# Shaping a nanobody against the thioesterase YigI

The target is the medium/long-chain acyl-CoA thioesterase YigI from Actinomycetes.

Target sequence: MFTIEEGRAVLQAQPFSRLLGTELTEVDADERAVTLQLDLRDELRQQHGFLHGGVIAYLADNALTFAGGLVLGPSVLTGSVNLDYLRPVSAGPVRARATVVEVAGRTAICAVQVSSADDVCAVAQGRVRLVG

Starting nanobody, numbered sequentially along the chain: QVQLVESGGGSVQAGGSLRLSCAASGSLSDAEFVAWFRQAPGKGREGVAVISSKTYYGDAVKGRFTISQDNAKNTLYLQMNSLKPEDTAMYYCAAAYKNSSGRSSSGLLFKIYWGQGTQVTVSS

Co-folded model of the target and the binder:
């Protein structure tokens, strides 16, 4: 449903995503997947120098919402995010790849892998629902 | 409800230029983004150019097409130069606004309005 150009416009409409420098790097309609990416910089690090867990949570949240939007359309709310932190992140780029697991009526269940240097550093699952 | 009406399409020989216009019934300056899309026969709709906080162009048109917006006239434009037969398509204007039905800290929450399209035909 979304082209990558349409998804980039949606992403750039989000002030927080502009602040973080988030990019949409993949939209795959056949796999029902999207990938968001950002680079590390000092402002995104927590007190021990790793990428802040809140930024990882943001990236997973936004990625799963885009995946749900891909199949449901752009008028969607995120209903839930369940996130497991697996290992710290010291270097970028950091990628969150979200895929649609299943669609039921007005709801999409999406899964996310967040990775750095091909190592999965967090996983998430969430619910996205169509509104309006 | 926002209505968008495209005009300026037509037939032109390869290498020529056209300028498309999109008149809007609602404020384009209030839109989250405005865009031109196109659809060639037997193909899916593809993004041509988008204005949001940045301006984006599809790879096939970069350097040849320019999107612009005139807020005083509430009109979106697409200047198309160096046209190729591959640019033959129905061209659509789009504008996206915040969806007032959605109230949440998380979500995309916008609604896209589409025009009915204007045909551009580029002959060899």
């Amino acid at each position: 449903m979304f082209t990558i150009e349409e998804g980039r416009a949606v992403l750039q409409a989000q002030p927080f995503s502009r602040l973080l420098g988030t990019e949409l790097t993949e939209v795959d309609a056949d796999e029902r997947a999207v990938t968001l990416q950002l680079d590390l910089r000092d402002e995104l690090r927590q007190q021990h120098g790793f990428l802040h867990g809140g930024v990882i949570a943001y990236l997973a949240d936004n990625a799963l919402t885009f995946a749900g939007g891909l199949v449901l359309g752009p008028s969607v709310l995120t209903g839930s995010v369940n996130l497991d932190y697996l290992r710290p992140v010291s270097a970028g780029p950091v990628r969150a790849r979200a895929t649609v697991v299943e669609v039921a009526g007005r709801t999409a269940i999406c899964a996310v892998q967040v990775s750095s240097a091909d190592d999965v550093c967090a996983v998430a699952q969430g619910r996205v629902r169509l509104v309006g | 409800q926002v209505q968008l009406v495209e005009s300026g399409g037509g037939s032109v020989q390869a290498g020529g230029s056209l300028r498309l216009s999109c008149a809007a019934s609602g404020s384009l300056s209030d839109a989250e983004f405005v865009a031109w899309f196109r659809q060639a026969p037997g193909k899916g709709r593809e993004g041509v150019a988008v204005i949001s906080s940045k301006t984006y162009y599809g790879d096939a048109v970069k350097g040849r097409f320019t999107i612009s917006q005139d807020n005083a006239k509430n009109t979106l434009y697409l200047q198309m130069n160096s046209l190729k037969p591959e640019d033959t398509a129905m061209y659509y204007c789009a504008a996206a606004y915040k969806n007032s039905s959605g109230r949440s800290s998380s979500g995309l929450l916008f609604k896209i309005y589409w025009g009915q399209g204007t045909q551009v035909t580029v002959s060899s």

All structures and binding outcomes described here come from computation, not measurement.

## The CDR3 flank and CDR1

The first step swaps Lys111Arg in the binder's CDR3, and predicted binding is essentially unchanged. Lysine only grazes target Ser75, and arginine only grazes target Gly132. Neither positive side chain finds a firm partner, and a new contact between binder Trp114 and target Glu6 brings no evident benefit. The starting design remains the baseline.

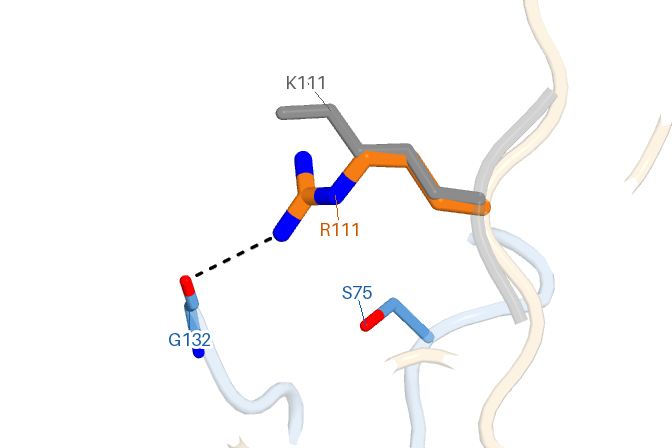
Lys111Arg, with the old side chain in gray, the new one in orange, and target Ser75 and Gly132 in blue. The close-ups each come from a single predicted structure, whose polar contacts are dashed; only those that persist from model to model count as bonds in the text.

Pairing Glu32Leu in CDR1 with Ile112Val in CDR3 gives a better predicted binder. Leu32 rests against target Ala13, which the glutamate hardly reached. Position 112 trades its packing against target Pro74 for a faint touch of Glu6, and binder Leu108 also leaves Pro74. Leucine plausibly suits alanine's methyl group better than a charged side chain does, but the two effects cannot be separated. Both swaps enter the baseline.

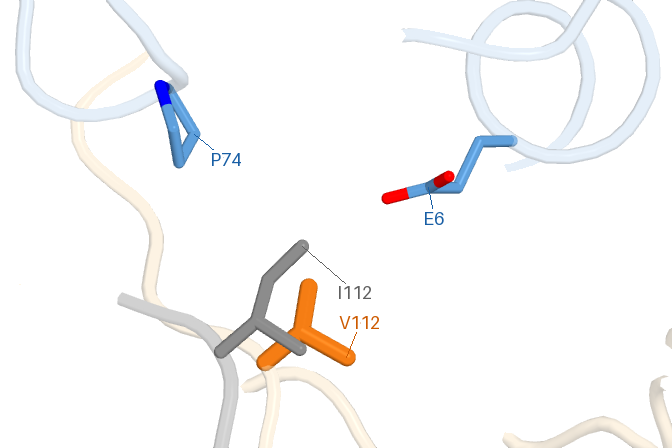
Ile112Val beside target Glu6 and Pro74.

## The central stretch of CDR3

With Gly107Ile and Leu108Phe, computed binding goes down sharply. In the baseline, Gly107 lies lightly against target Thr65, Val76, Leu77 and Thr78. Leu108 nestles among target Thr65, Phe66 and Val76, and its backbone hydrogen-bonds to that of Val76. The variant cannot be placed reliably on the target and is dropped. Crowding is a reasonable guess, though either swap could be responsible.

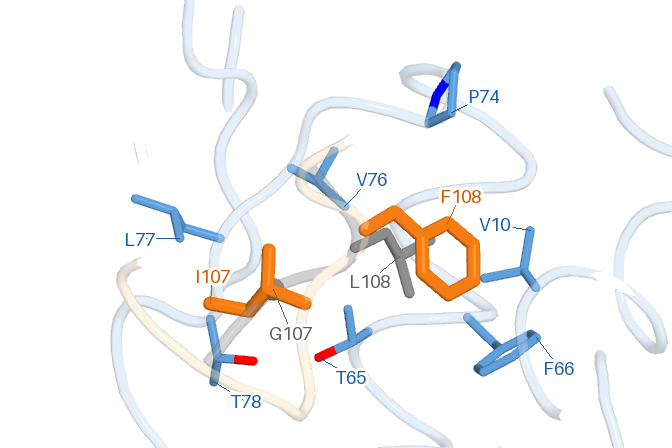
Gly107Ile and Leu108Phe near target Thr65, Phe66, Val76 and Leu77.

Next come Ser101Trp and Gly102Ser, and predicted affinity decreases. Trp101 lies against target Val131 and Gly132, whereas serine only brushed Gly132. Position 102 loses its slight contact with target Val131. The added packing does not explain the decline; perhaps the loop needs glycine's backbone freedom. Neither swap is kept.

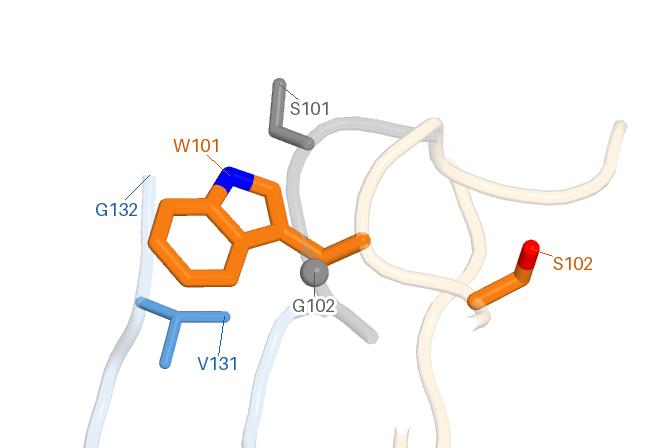
Ser101Trp and Gly102Ser with target Val131 and Gly132.

Leu109Trp makes a much poorer predicted binder. The binder's leucine forms a backbone hydrogen bond with target Pro74 and leans on Val76. With tryptophan, no dependable binding arrangement emerges. Its large ring may prevent the two backbones from approaching closely, and leucine stays.

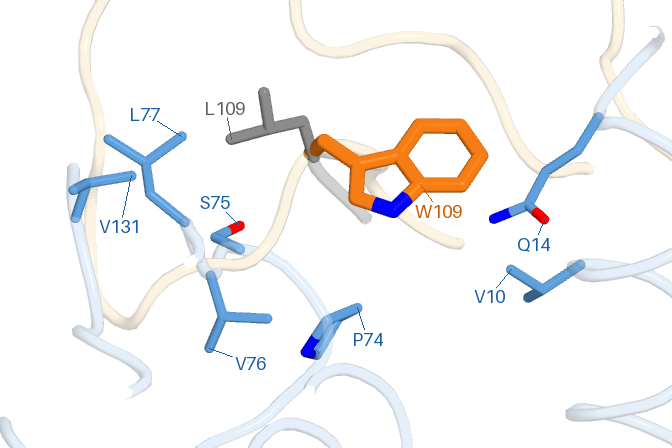
Leu109Trp overlaid on the earlier pose, near target Pro74, Val76, Leu77 and Val131.

After Ser104Arg, predicted binding is greatly reduced. The small binder serine sits against target Leu77, while the arginine variant has no trustworthy placement. A long, charged side chain is probably hard to accommodate beside that hydrophobic residue. The baseline holds.

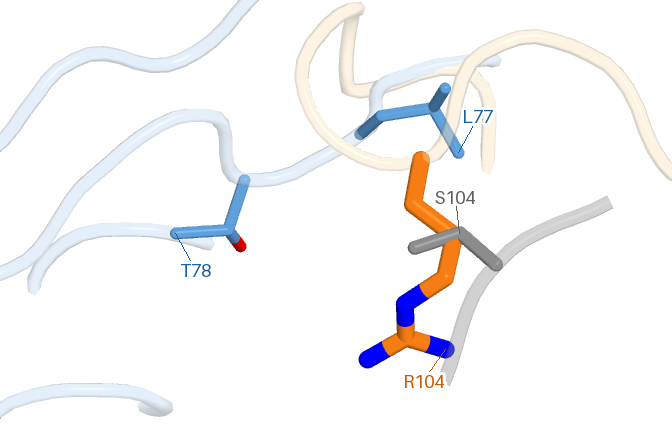
Ser104Arg superimposed on the earlier pose, with target Leu77 and Thr78.

## The target's N-terminal helix and the Pro74–Thr78 segment

In CDR1, Leu32Phe leaves predicted affinity about where it was. Both side chains cover target Ala13, and binder Ser53 loses a hydrogen bond to target Gln12. Alanine offers little surface, so a larger hydrophobic group may have nothing more to gain. Leucine is retained.

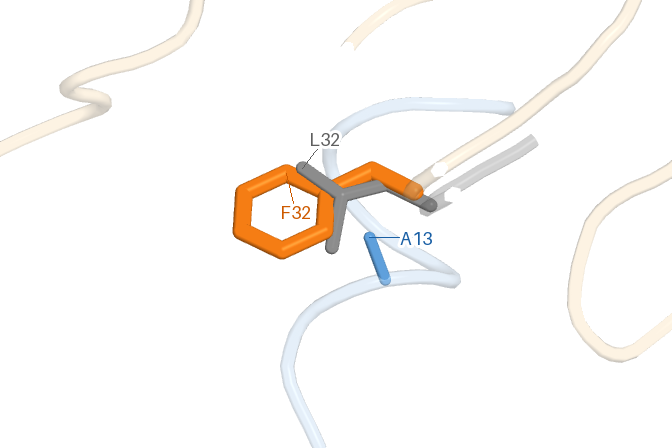
Leu32Phe next to target Ala13.

This step combines Ser52Asn in CDR2 with Gly107Glu in CDR3, and computed binding goes down steeply. Ser52 only skims target Ala9, Gln12 and Ala13, and Gly107 has similarly light contacts around target Thr65 and Val76. The variant's position is too uncertain to read new contacts, and it is discarded. Both designs that replace Gly107 fare badly, suggesting a need for its small size or flexibility, but each carries another swap.

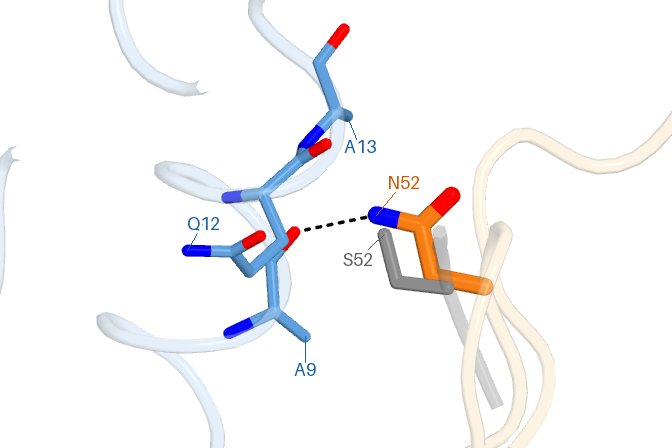
Ser52Asn facing target Ala9, Gln12 and Ala13.

With Leu108Tyr alone in CDR3, predicted affinity decreases greatly. Leucine's fit against target Thr65, Phe66 and Val76 gives way to an unreliable model of the complex. This largely nonpolar pocket seems unsuited to a bigger, rigid ring, which would also fit the earlier phenylalanine result. Leu108 stays.

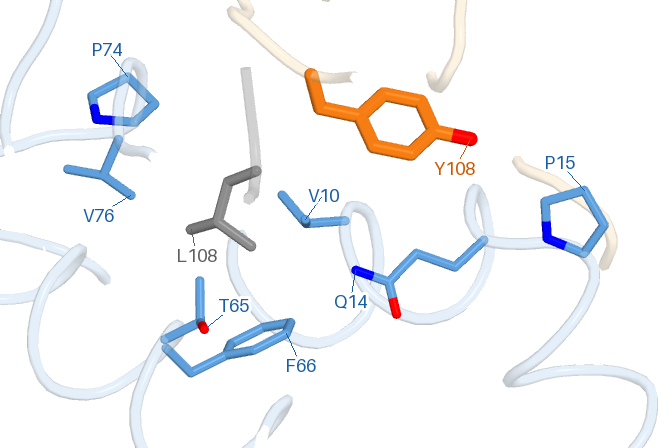
Leu108Tyr placed on the earlier pose, among target Val10, Thr65, Phe66, Pro74 and Val76.

The neighboring swaps Leu109Gln and Phe110Leu leave computed binding about level. Gln109 keeps the backbone bond to target Pro74, adds one to Val76, and lies against Leu77. Leu110 retains target Val10 and the backbone bond to Pro74, but no longer packs against that proline. Binder Leu108 picks up Pro74, and binder Tyr56 meets target Arg8. Backbone pairing seems to matter more here than the exact side chains. The baseline is not replaced.

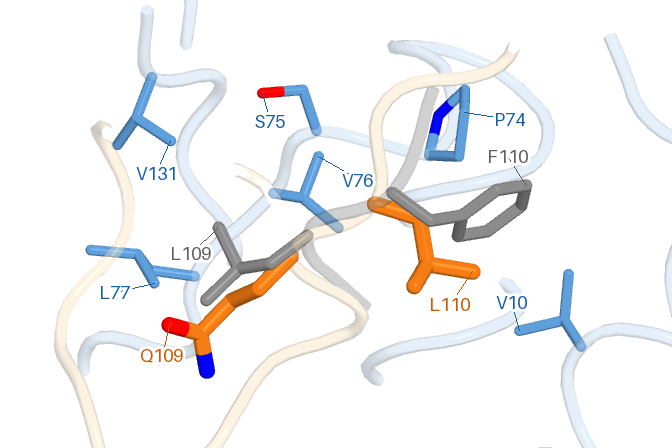
Leu109Gln and Phe110Leu with target Val10, Pro74, Val76 and Leu77.

Phe33Arg in CDR1 yields a far poorer predicted binder. The phenyl ring covers target Ala9 and Val10, and with arginine the nanobody finds no convincing position. Placing a charge on this nonpolar patch of helix is the likely cost, and the swap is dropped.

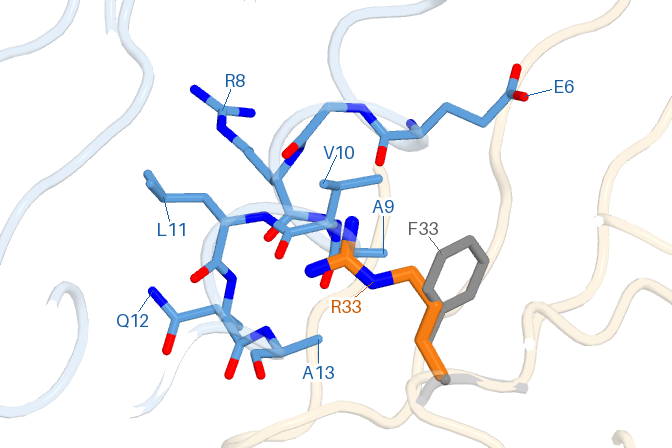
Phe33Arg laid over the earlier pose, alongside target Glu6 through Ala13.

When Phe33Tyr is combined with Ser106His in CDR3, predicted binding is roughly unchanged. Tyr33 preserves the contacts with target Ala9 and Val10, and adds packing and a hydrogen bond with Glu6. His106 rests on target Thr78 but gives up serine's hydrogen bonds to Asp61 and Thr78, including the backbone pairing. Binder Ser104 also loses target Leu77. A gain at one site may offset a loss at the other, though both swaps could simply be neutral. Neither is carried forward.

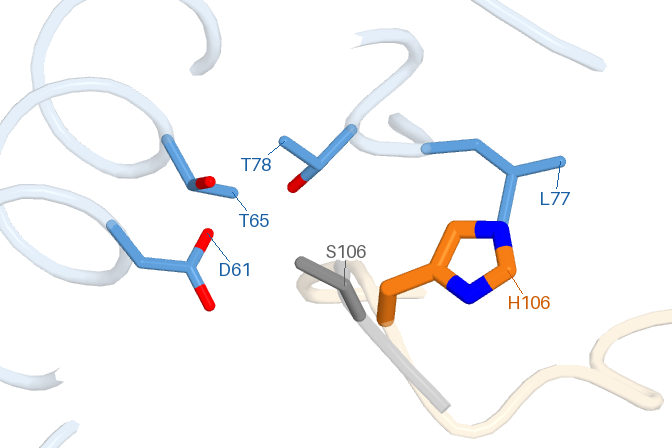
Ser106His near target Asp61, Thr65, Leu77 and Thr78.

## CDR3 along the target's strand

With Phe110Thr, predicted affinity increases. The ring's packing against target Val10 and Pro74 disappears, but Thr110 keeps the backbone bond to Pro74 and adds backbone hydrogen bonding to Ser75. Binder Leu108 now reaches target Val10 and Pro74, and framework Arg45 forms a salt bridge with target Glu6, while binder Ser53 loses a hydrogen bond to target Gln12. Threonine is smaller than phenylalanine or leucine and favors an extended backbone, so it may let the loop settle more closely. It joins the baseline.

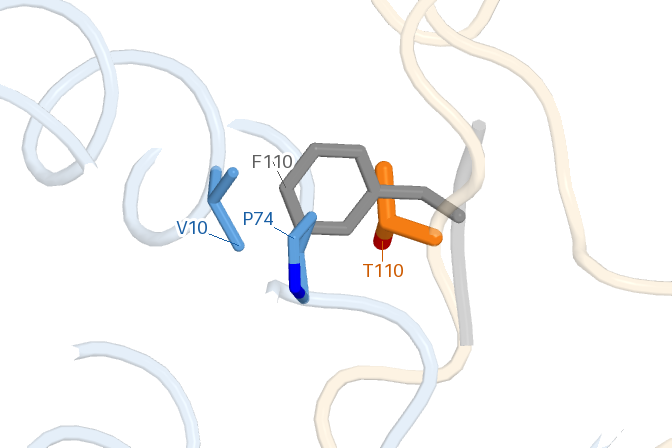
Phe110Thr beside target Val10 and Pro74.

The next step joins Ser106Asn with Leu108Tyr, and predicted binding is severely reduced. In the baseline, Ser106 hydrogen-bonds to target Asp61 and Thr78, and Leu108 fills the space among target Val10, Thr65, Phe66, Pro74 and Val76. The variant gives no reliable complex and is set aside. Since Leu108Tyr was already damaging alone, this says little about asparagine.

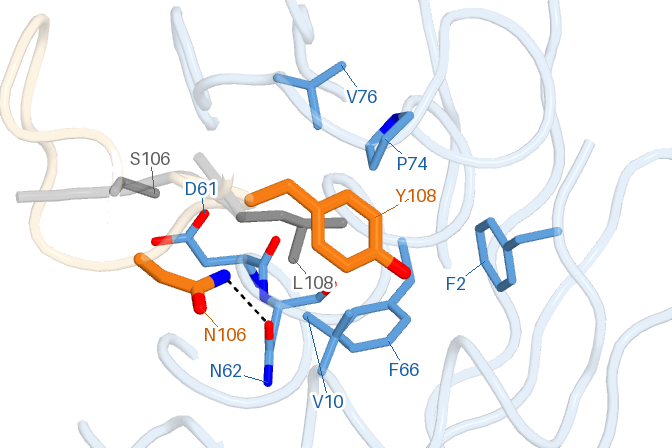
Ser106Asn and Leu108Tyr with target Val10, Asp61, Asn62, Phe66 and Val76.

Ser106Arg on its own sends computed binding far down. Serine's short hydroxyl group bonds to target Asp61 and Thr78 while its backbone pairs with Thr78; the arginine variant cannot be positioned with any certainty. A nearby aspartate might seem to invite a positive charge, but arginine is probably too long for this close arrangement. Serine remains.

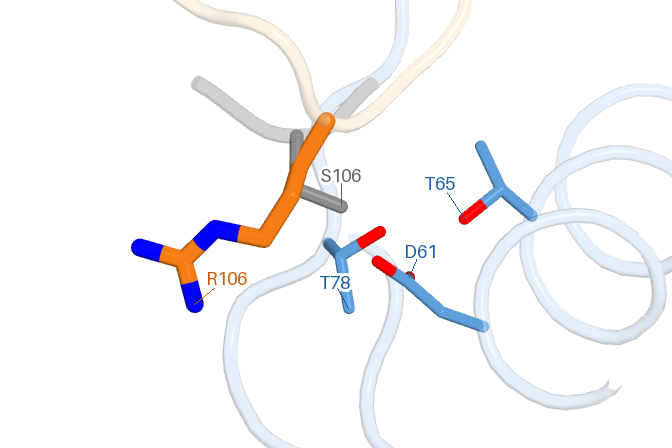
Ser106Arg with target Asp61, Thr65 and Thr78.

## The interface rim in CDR3 and CDR2

Predicted affinity holds about steady with Ser101Arg in CDR3. Arginine makes fuller contact with target Gly132, which serine merely brushes. As with tryptophan earlier, reaching the target's C-terminal end brings no gain, perhaps because a terminal glycine offers little to grip. The swap is not adopted.

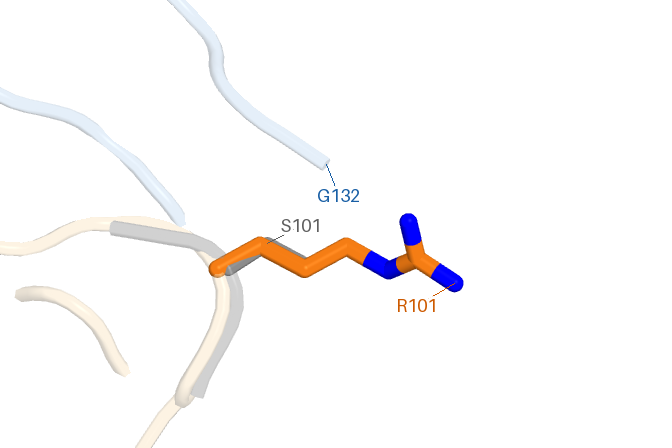
Ser101Arg next to target Gly132.

Nearby, the swap is Asn99Asp, and predicted binding is improved. Both side chains hydrogen-bond to target Ser75. Binder Thr110 gains packing against target Pro74 but loses a backbone hydrogen bond to Ser75. Binder Leu109 stops packing against target Val76, and the salt bridge from binder Arg45 to target Glu6 opens. These contacts do not clearly explain the gain, although a carboxylate may accept the serine's hydrogen bond more strongly than an amide. Asp99 becomes part of the baseline.

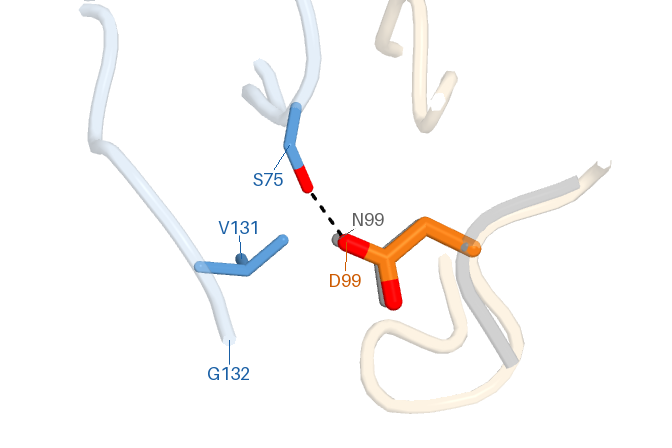
Asn99Asp with target Ser75, Val131 and Gly132.

With Tyr56Thr in CDR2 and Ser104Ala in CDR3, computed binding goes up. Tyrosine lay against target Arg8 and Gln12, whereas threonine has no lasting contact. Ala104 keeps the contact with target Leu77. Binder Arg45 regains its salt bridge to target Glu6, while binder Val50 and Thr110 lose their packing against target Ala9 and Pro74, respectively. A small nonpolar group plausibly suits Leu77, consistent with the arginine result, but neither swap can be credited alone. Both are kept.

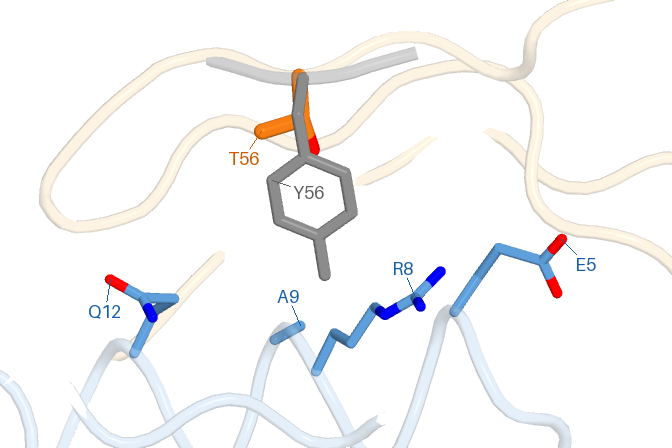
Tyr56Thr near target Glu5, Arg8, Ala9 and Gln12.

## The whole interface

The best design carries Glu32Leu, Tyr56Thr, Asn99Asp, Ser104Ala, Phe110Thr and Ile112Val. It is a far better predicted binder than the starting nanobody, and its interface is modelled with confidence.

Final sequence: QVQLVESGGGSVQAGGSLRLSCAASGSLSDALFVAWFRQAPGKGREGVAVISSKTTYGDAVKGRFTISQDNAKNTLYLQMNSLKPEDTAMYYCAAAYKDSSGRASSGLLTKVYWGQGTQVTVSS

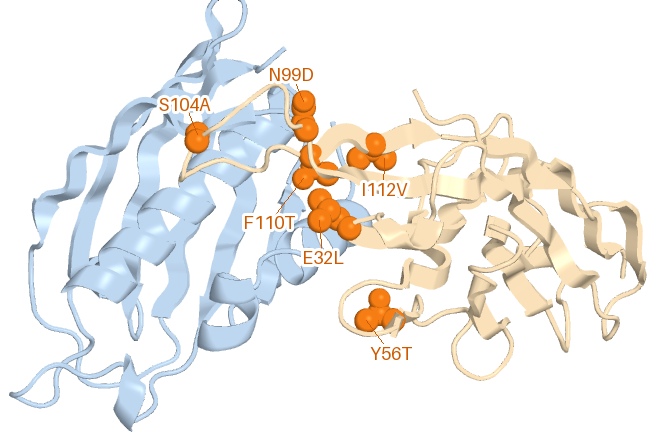
The final complex, with the target in pale blue, the binder in pale orange, and side chains that differ from the start as orange spheres.

The predictions favor a CDR3 that pairs its backbone with target Pro74, Ser75, Val76 and Thr78, using binder positions 106, 108, 109 and 110. Along this stretch they favor serine at 106 for target Asp61 and Thr78, leucine at 108 for the nonpolar pocket, and compact threonine at 110. Binder position 109 accepts a medium-sized side chain, and glycine is the cautious choice at 102 and 107. Aspartate at 99 suits target Ser75, and a small residue at 104 suits target Leu77.

Against the target's N-terminal helix, the favored binder has an aromatic ring at 33 over Ala9 and Val10, and a hydrophobic side chain at 32 beside Ala13. Binder Phe37 and Arg45 meet target Glu6, and binder Ser53 bonds to target Gln12, though no swap tests these positions. The binder's tyrosine at 56 appears dispensable.

The predictions argue against arginine at binder positions 33, 104 and 106, and against large rings at 108 and 109. Extra bulk at 101 brings no gain. Overall, they favor modest side chains that leave CDR3 room to lie close along the target's backbone.